User: Which surface of the target does this minibinder cover? The target is an SCP2 sterol-binding domain-containing protein from a Hydrogenedentes bacterium.

Target sequence: MTSSVGEFLDLLPRSIDPAMSANVSAVFQFVEERNDGVAVWSVTIADGAVDVARGRGANSDIALTASREAWSAMLSGELDAREAILIGKLKLEGDVTLVMQLQRIFRL

Starting binder: MKSKKELLKDFIFQKPNLLKMFHSMYLVIQKKSGGKATEEEAKKELKEDVKLALDFLGYGELLDDEFLDSVVDTFYDKYIKPNQ

Backbone model:
């Protein structure tokens, strides 16, 4: 029923350590692939402030795409995000210089 | 017998997900340049982005300039040049 990535992102603005998002200015799109379409969250990080909105925004700096099961496995720690990229379960498109933020901010 | 670098290059070019990621890097480079980056300029920037991505993925010890040039040249010749 409720997406694990959606629950994680909804809590992120209140749970994130501001030091982890300091000096970051970027828009991340999280895309969950489903049998009947996709669900998208846009995460805007601006100098320690974090905003999460449902849907695709006007722009994004990097998009992260995975299935519901792959998101759940990555967020639980069962699947390493780097391994997921290598085997095709996590797709990254956009400004790759932001890839270092995956572990620091999103703990992936 | 292939070297570790040769095996890594073969692996990279057998992975559609990695090639798609490299292509998206190229599109970002051209978007930032207004579509006007030359092949030389694009390869130079792509080399830096490819190095960062491959280092993040755990291959940092294999990433000398000669290897990265080889990967970027091959990628550009196979996936960028034919589509221009």
């Amino acid at each position: 029923m409720t997406s694990s990535v959606g629950e994680f992102l909804d809590l992120l603005p209140r749970s994130i350590d501001p030091a982890m998002s300091a000096n970051v200015s970027a828009v991340f799109q999280f895309v969950e692939e489903r049998n009947d379409g996709v669900a998208v969250w846009s995460v805007t990080i601006a100098d320690g402030a974090v905003d999460v909105a449902r849907g695709r925004g006007a722009n994004s700096d990097i998009a992260l795409t995975a299935s519901r099961e792959a998101w759940s496995a990555m967020l639980s720690g069962e699947l390493d995000a780097r391994e997921a990229i290598l085997i095709g379960k996590l797709k990254l498109e956009g400004d790759v210089t932001l890839v270092m933020q995956l572990q620091r901010i999103f703990r992936l | 017998m292939k070297s570790k670098k040769e095996l890594l290059k073969d692996f990279i070019f057998q992975k559609p997900n990695l090639l798609k990621m490299f292509h998206s890097m190229y599109l970002v480079i051209q978007k930032k340049s207004g579509g006007k980056a030359t092949e030389e300029e694009a390869k130079k920037e792509l080399k830096e982005d490819v190095k960062l991505a491959l280092d993040f993925l755990g291959y940092g010890e294999l990433l000398d300039d000669e290897f990265l040039d080889s990967v970027v040249d091959t990628f550009y010749d196979k996936y960028i040049k034919p589509n221009q």

Expert: It covers a largely hydrophobic patch, formed by a target helix carrying R82, I85 and L86, a strand around L92, and a loop through G94 that leads into a helix carrying V96 and T97. The binder meets it mainly with its second and third helices. The structures and binding effects discussed here are a model's predictions, plausible but not measured.

User: What does L57Y, in the binder's third helix, do?

Expert: The calculation favors it. Leucine lies against the target's R82, I85 and L86. Tyrosine gives up I85 but keeps the other two and adds a hydrogen bond to the R82 backbone. The binder's N17 also moves its hydrogen bond from the backbone of the target's I85 to that of L86, while binder F11 leaves L86. A broad ring plausibly suits the leucine and the long arginine stem here. This mutant becomes the baseline.

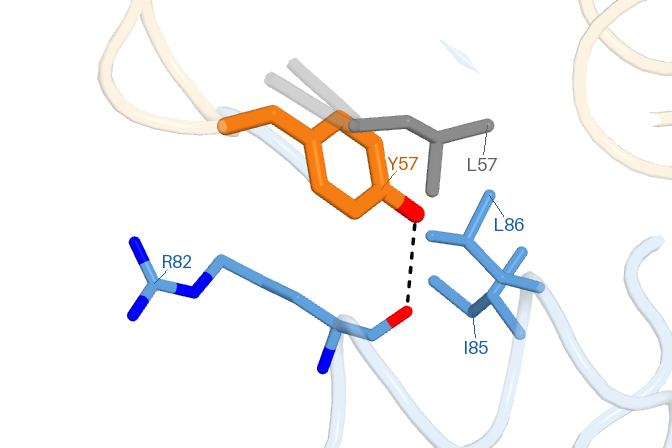
L57Y is shown beside target R82, I85 and L86, with the old side chain gray, the new one orange and target residues blue. Throughout, dashed lines are the polar contacts of just the one model drawn; the description keeps to bonds found in a majority of the models.

User: And adding L18M in the second helix together with Y57F?

Expert: This pair is favored by the calculation. Binder L18 only grazes the target's L86, whereas the longer methionine settles against it. F57 loses tyrosine's hydrogen bond but regains I85 alongside R82 and L86, so that bond appears dispensable. Better nonpolar coverage may explain the gain, though neither mutation can take the credit alone. The baseline now carries M18 and F57.

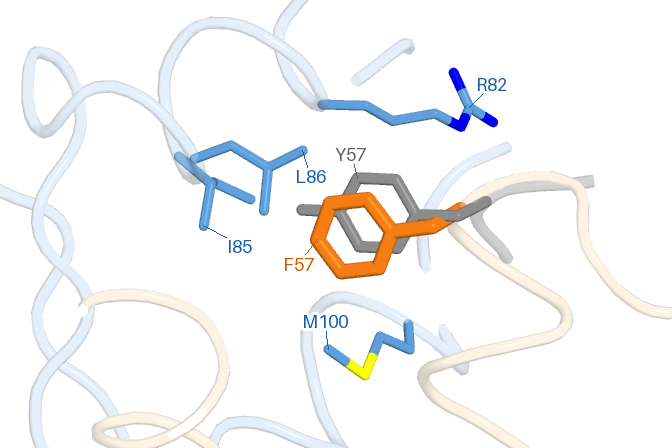
Y57F is shown with target R82, I85, L86 and M100.

User: How does D49E, in the third helix, compare with that baseline?

Expert: It is strongly disfavored by the calculation. Glutamate keeps the charge and adds just one methylene, and both side chains touch the target's T97. The contacts do not explain so large a drop.

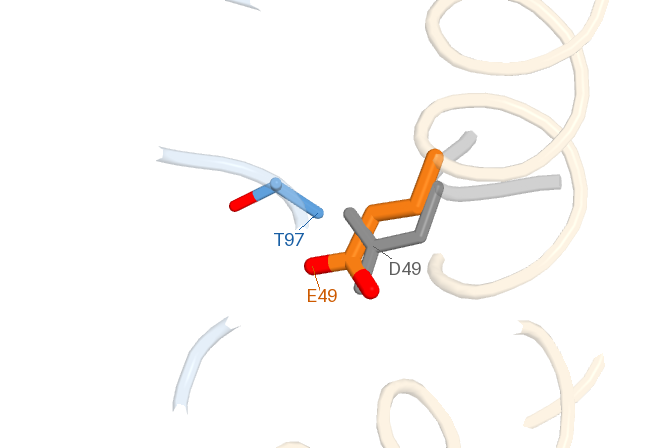
D49E is shown next to target T97.

User: What about M18P?

Expert: The calculation comes out heavily against it. Proline hardly reaches the target's L86, which methionine covers. Binder F11 returns to L86, but binder M21 loses the target's I85 and M25 loses T97. Proline is short and lacks a backbone amide hydrogen, so it may both uncover L86 and disturb the second helix.

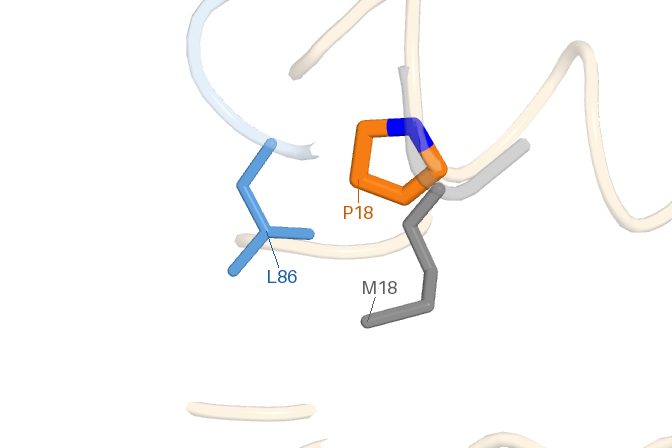
M18P is shown next to target L86.

User: What happens with F57Q?

Expert: This mutant is sharply disfavored. The model cannot place it reliably, so there are no new contacts to read. Presumably a polar amide is a poor substitute for a ring lying across the target's R82, I85 and L86.

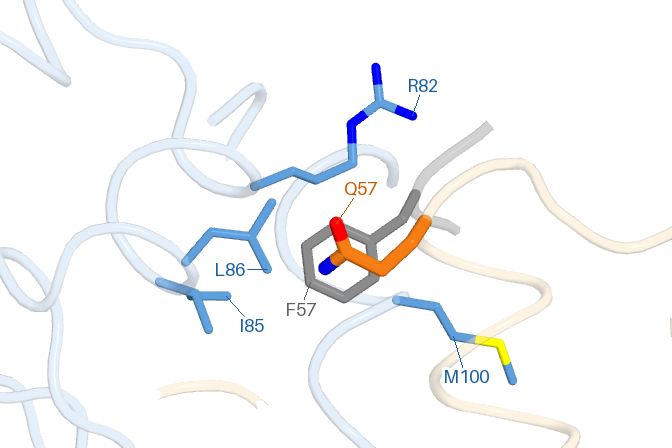
F57Q is shown with target R82, I85, L86 and M100.

User: How does N17W, early in the second helix, fare?

Expert: Far below the baseline in the calculation. Asparagine touches the target's L86 and hydrogen-bonds to its backbone. Tryptophan bonds to the backbones of both I85 and L86 and extends to I87 and G88. However, binder M18 loses L86, M21 loses I85 and M25 loses T97. The bulky ring seems to win local contacts at the expense of how the whole helix sits.

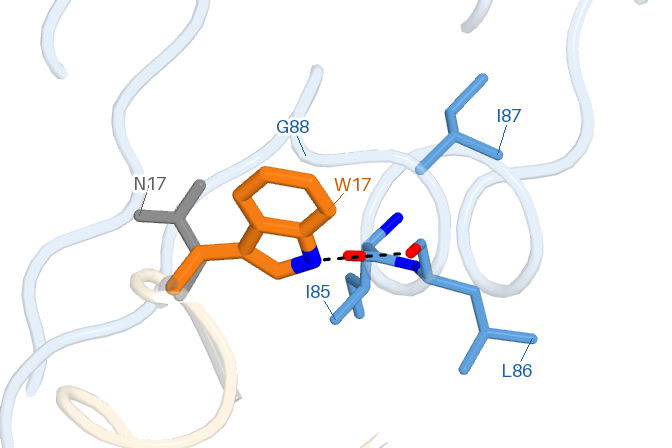
N17W is shown with target I85, L86, I87 and G88, the old binder laid onto the new pose.

User: And restoring leucine with F57L?

Expert: The calculation disfavors it. Leucine reaches the same target residues, R82, I85 and L86, but its neighbors rearrange. Binder M18 and N17 leave L86, N17 bonds to the I85 backbone again, and F11 returns to L86, much as in the starting design. With everything else equal, the ring is preferred, perhaps because it fills this spot more fully.

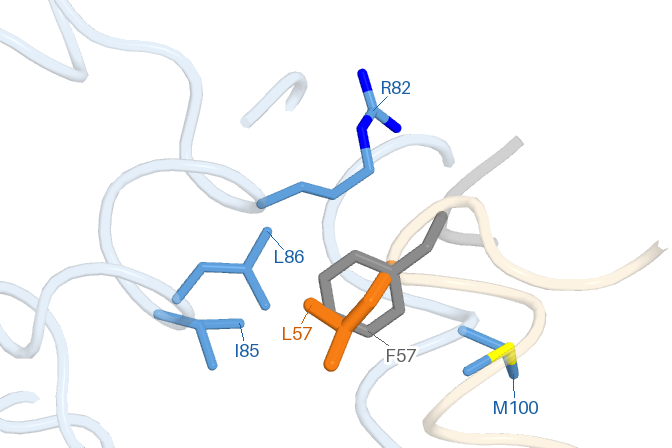
F57L is shown with target R82, I85, L86 and M100.

User: What about N17R with F56V?

Expert: Together they are strongly disfavored, and no trustworthy complex emerges. In the baseline, binder F56, in the third helix, rests against the target's R82 and M100 and makes a backbone hydrogen bond to R82. Valine offers much less surface, while arginine is far longer than the asparagine beside the target's L86. Either could be responsible.

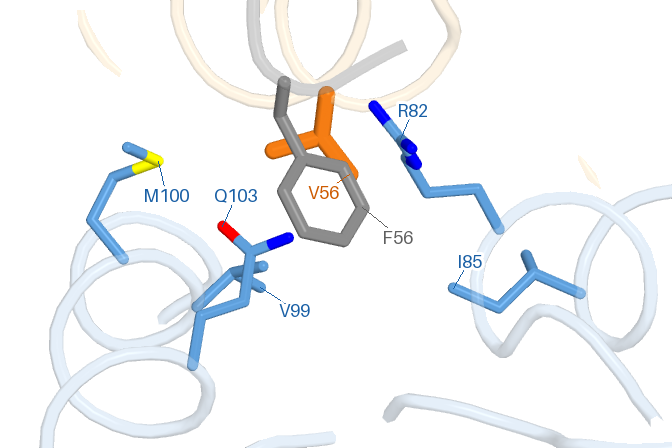
F56V is shown with target R82, I85, V99, M100 and Q103.

User: How do S24N and L52D do together?

Expert: The calculation disfavors the combination. In the binder's second helix, S24 only brushes the target's G94 and V96, and asparagine makes firmer contact with V96. In the third, L52 covers the target's T97 and M100, whereas aspartate keeps only a faint touch on M100. Binder M25 also loses T97. Replacing a hydrophobic contact with a charge is the likelier cost, but it is not isolated.

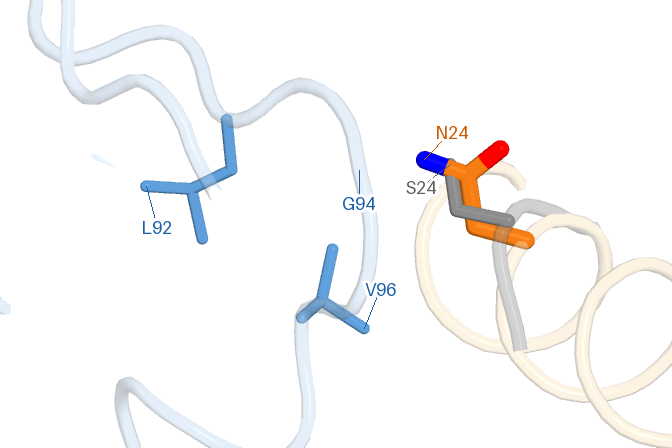
S24N is shown with target L92, G94 and V96.

User: And S24N paired with F56M?

Expert: That mutant is heavily disfavored, and its binding mode is uncertain. Methionine is hydrophobic but lacks the flat face that F56 presents to the target's R82 and M100. S24N still allows a defined complex when paired with L52D, which casts suspicion on F56M without proving it.

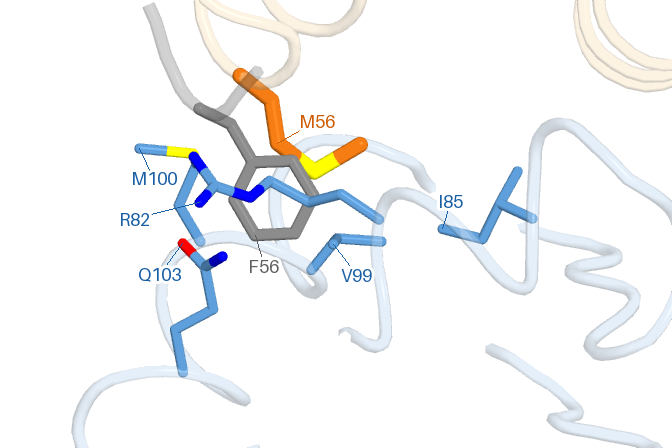
F56M is shown with target R82, I85, V99, M100 and Q103.

User: What does S24T with F57M give?

Expert: A mutant the calculation strongly disfavors. Threonine meets the target's V96 more closely than serine does. M57 keeps the target's R82 and L86 but misses I85, which binder M21 also loses. A flexible chain may support this patch less well than a ring, although threonine, a weak helix former, could contribute.

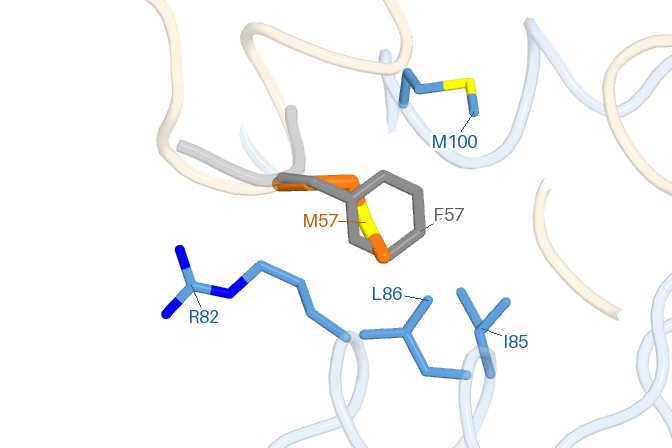
F57M is shown with target R82, I85, L86 and M100.

User: What about two tyrosines, M25Y and F56Y?

Expert: The calculation disfavors them by a wide margin. In the second helix, M25 spans the target's V96 and T97, but tyrosine keeps only V96. Y56 retains the target's R82 and M100 and adds V99, yet loses the backbone hydrogen bond to R82. Binder M21, V28 and D49 also lose I85, D95 and T97, respectively. The extra bulk may shift the binder, though the blame cannot be divided.

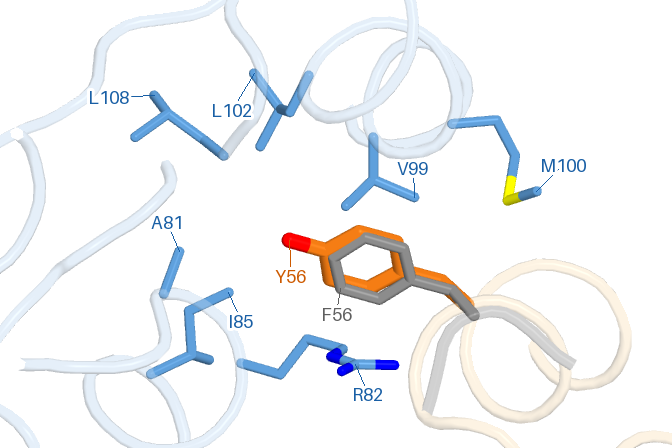
F56Y is shown with nearby target residues, including R82, I85, V99 and M100.

User: And S24M alone?

Expert: The calculation is essentially indifferent. Where serine skims the target's G94 and V96, methionine reaches L92, E93 and V96. The added contact brings no predicted advantage, perhaps because it lies at the edge of the interface. The baseline keeps serine.

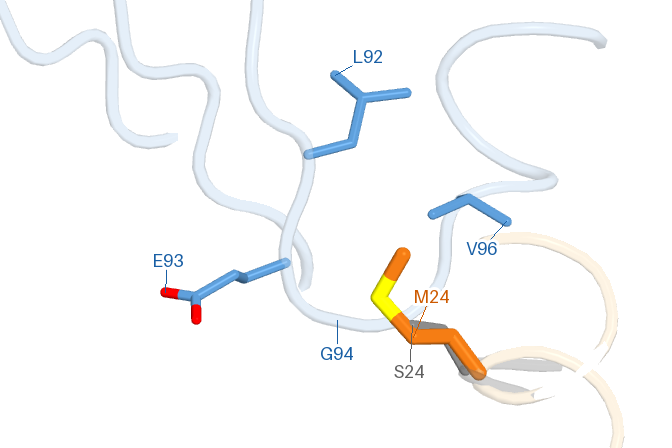
S24M is shown with target L92, E93, G94 and V96.

User: How does D49W come out?

Expert: Strongly disfavored by the calculation. Tryptophan touches the target's T97, as aspartate does, and binder S24 gains a hydrogen bond to the target's G94 backbone. But binder M21 loses I85, M25 loses T97 and V28 loses D95, suggesting that the second helix is displaced.

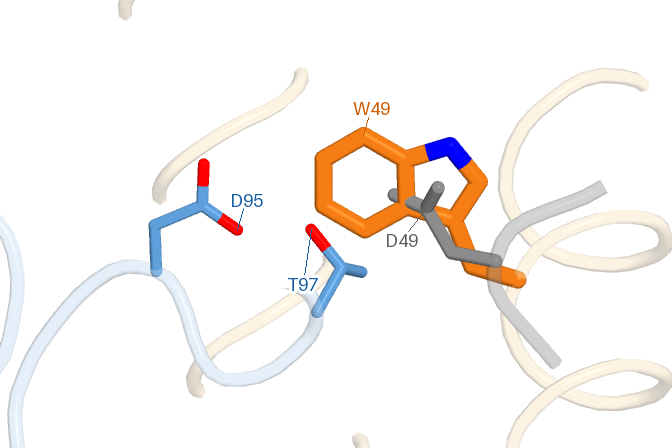
D49W is shown with target D95 and T97.

User: What about N17F with F56I?

Expert: The calculation goes firmly against this pair, with a large drop and no dependable placement. Phenylalanine has no side-chain group to bond to the target's L86 backbone, and isoleucine puts a branched chain where a ring meets the target's R82 and M100. Both are plausible costs.

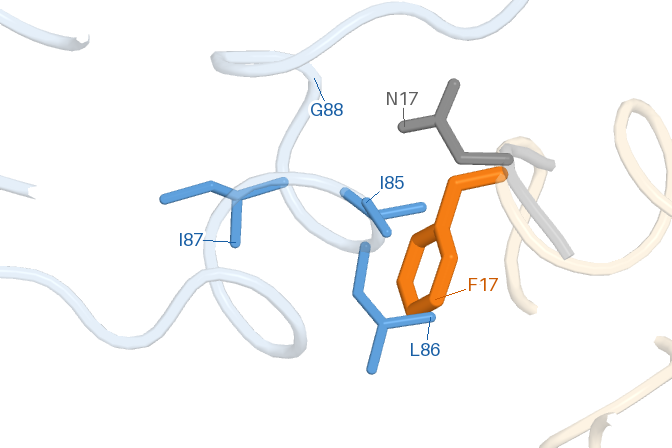
N17F is shown with target I85, L86, I87 and G88, the mutant laid onto the baseline's pose.

User: And the neighboring mutations L52K and A53N?

Expert: They are greatly disfavored, and the model cannot settle on a complex. Binder L52 covers the target's T97 and M100, and A53 sits just within reach of M100. Adding charge and polarity beside that methionine probably suits it poorly, consistent with the mutant containing L52D, though neither mutation is isolated.

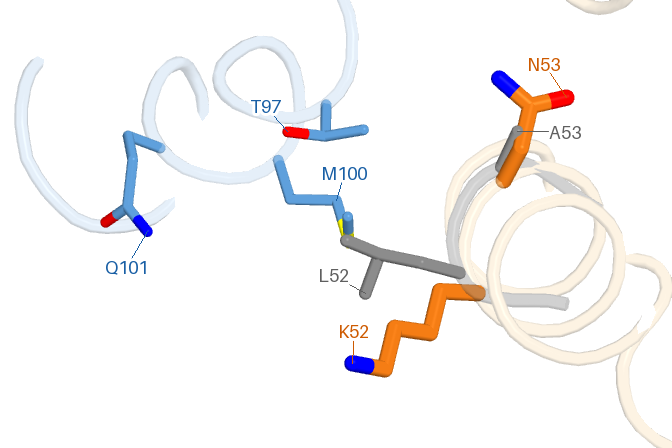
L52K and A53N are shown with target T97, M100 and Q101.

User: What does D49V do?

Expert: It too is strongly disfavored by the calculation. Valine keeps contact with the target's T97, but binder M25 slides from V96 and T97 to D95, while S24 and V28 engage the target's G94. Longer, bulkier and branched replacements all fare badly despite touching T97. Aspartate's combination of short reach and charge may matter, but the contacts do not show how.

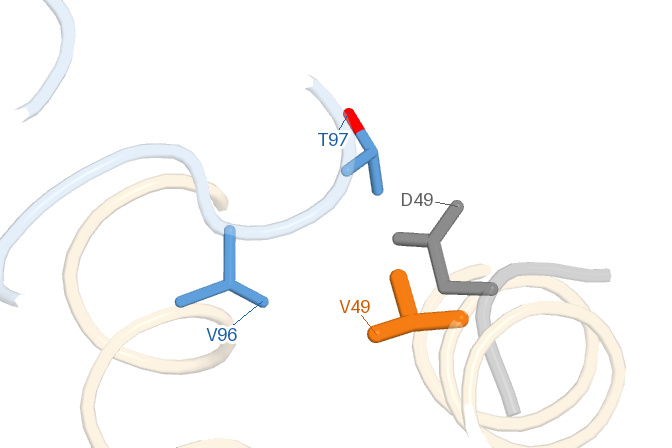
D49V is shown with target V96 and T97.

User: How about F56E with Y59M?

Expert: The calculation strongly disfavors this mutant and leaves its position unresolved. Glutamate could in principle pair with the target's R82, but it removes the ring and brings a charge near M100. Binder Y59 lies in a loop with no consistent target contact, so F56E is the likelier cause, although Y59M could affect the binder's fold.

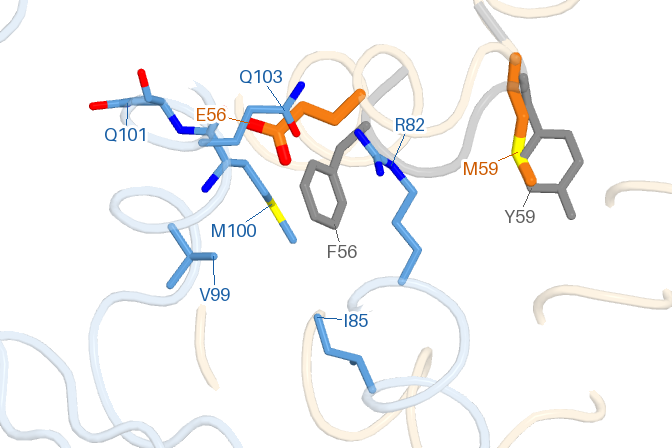
F56E and Y59M are shown with target residues including R82, V99 and M100, the mutant laid onto the baseline's pose.

User: And F56L by itself?

Expert: It is heavily disfavored, again without a reliable complex. Here position 56 is isolated, and even hydrophobic leucine cannot stand in for phenylalanine. The ring's size and flat shape probably matter against the target's R82 and M100.

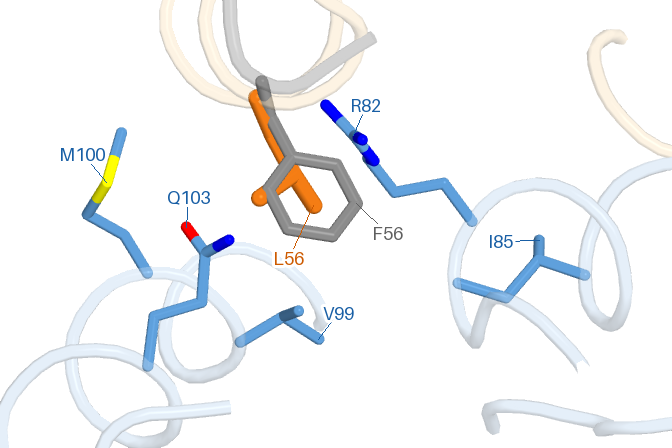
F56L is shown with target R82, I85, V99, M100 and Q103.

User: Which design comes out best overall?

Expert: The one carrying L18M and L57F relative to the start, reached by way of L57Y. The calculation greatly favors it over the starting binder and predicts its interface with confidence.

Final binder: MKSKKELLKDFIFQKPNMLKMFHSMYLVIQKKSGGKATEEEAKKELKEDVKLALDFFGYGELLDDEFLDSVVDTFYDKYIKPNQ

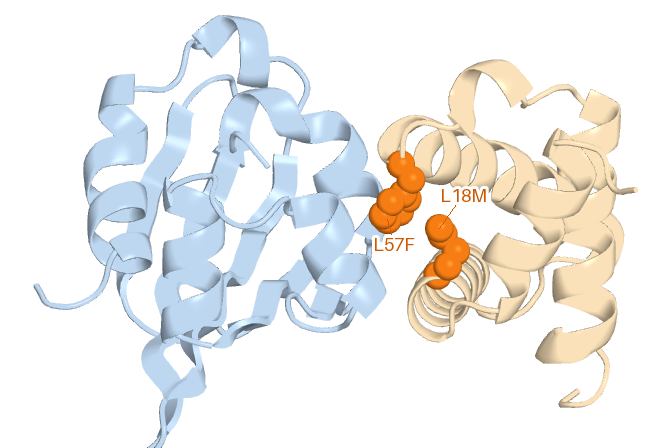
The final complex is shown with the target pale blue, the binder pale orange and the side chains that differ from the start as orange spheres.

User: What does this target want from a binder?

Expert: The predictions favor well-fitted hydrophobic coverage, centered on phenylalanines at binder positions 56 and 57. F56 meets the target's R82 and M100, and F57 spans R82, I85 and L86. Around them, binder M18 covers the target's L86, M21 bridges I85, V96 and M100, M25 covers V96 and T97, and L52 meets T97 and M100, with V28 beside D95. M21 and V28 are never varied, and the evidence for M25 and L52 comes only from paired mutations.

The predictions also favor keeping short polar residues at two binder positions: N17, bonded to the target's L86 backbone, and D49, beside T97. Position 24 accepts serine or methionine about equally.

They argue against losing either ring, placing proline at 18 or bulk at 17, replacing D49 even with glutamate and, less certainly, introducing charge at 52. Extra contacts alone are no sign of better predicted binding, especially when they pull the second helix away from the target's I85, L86 and T97.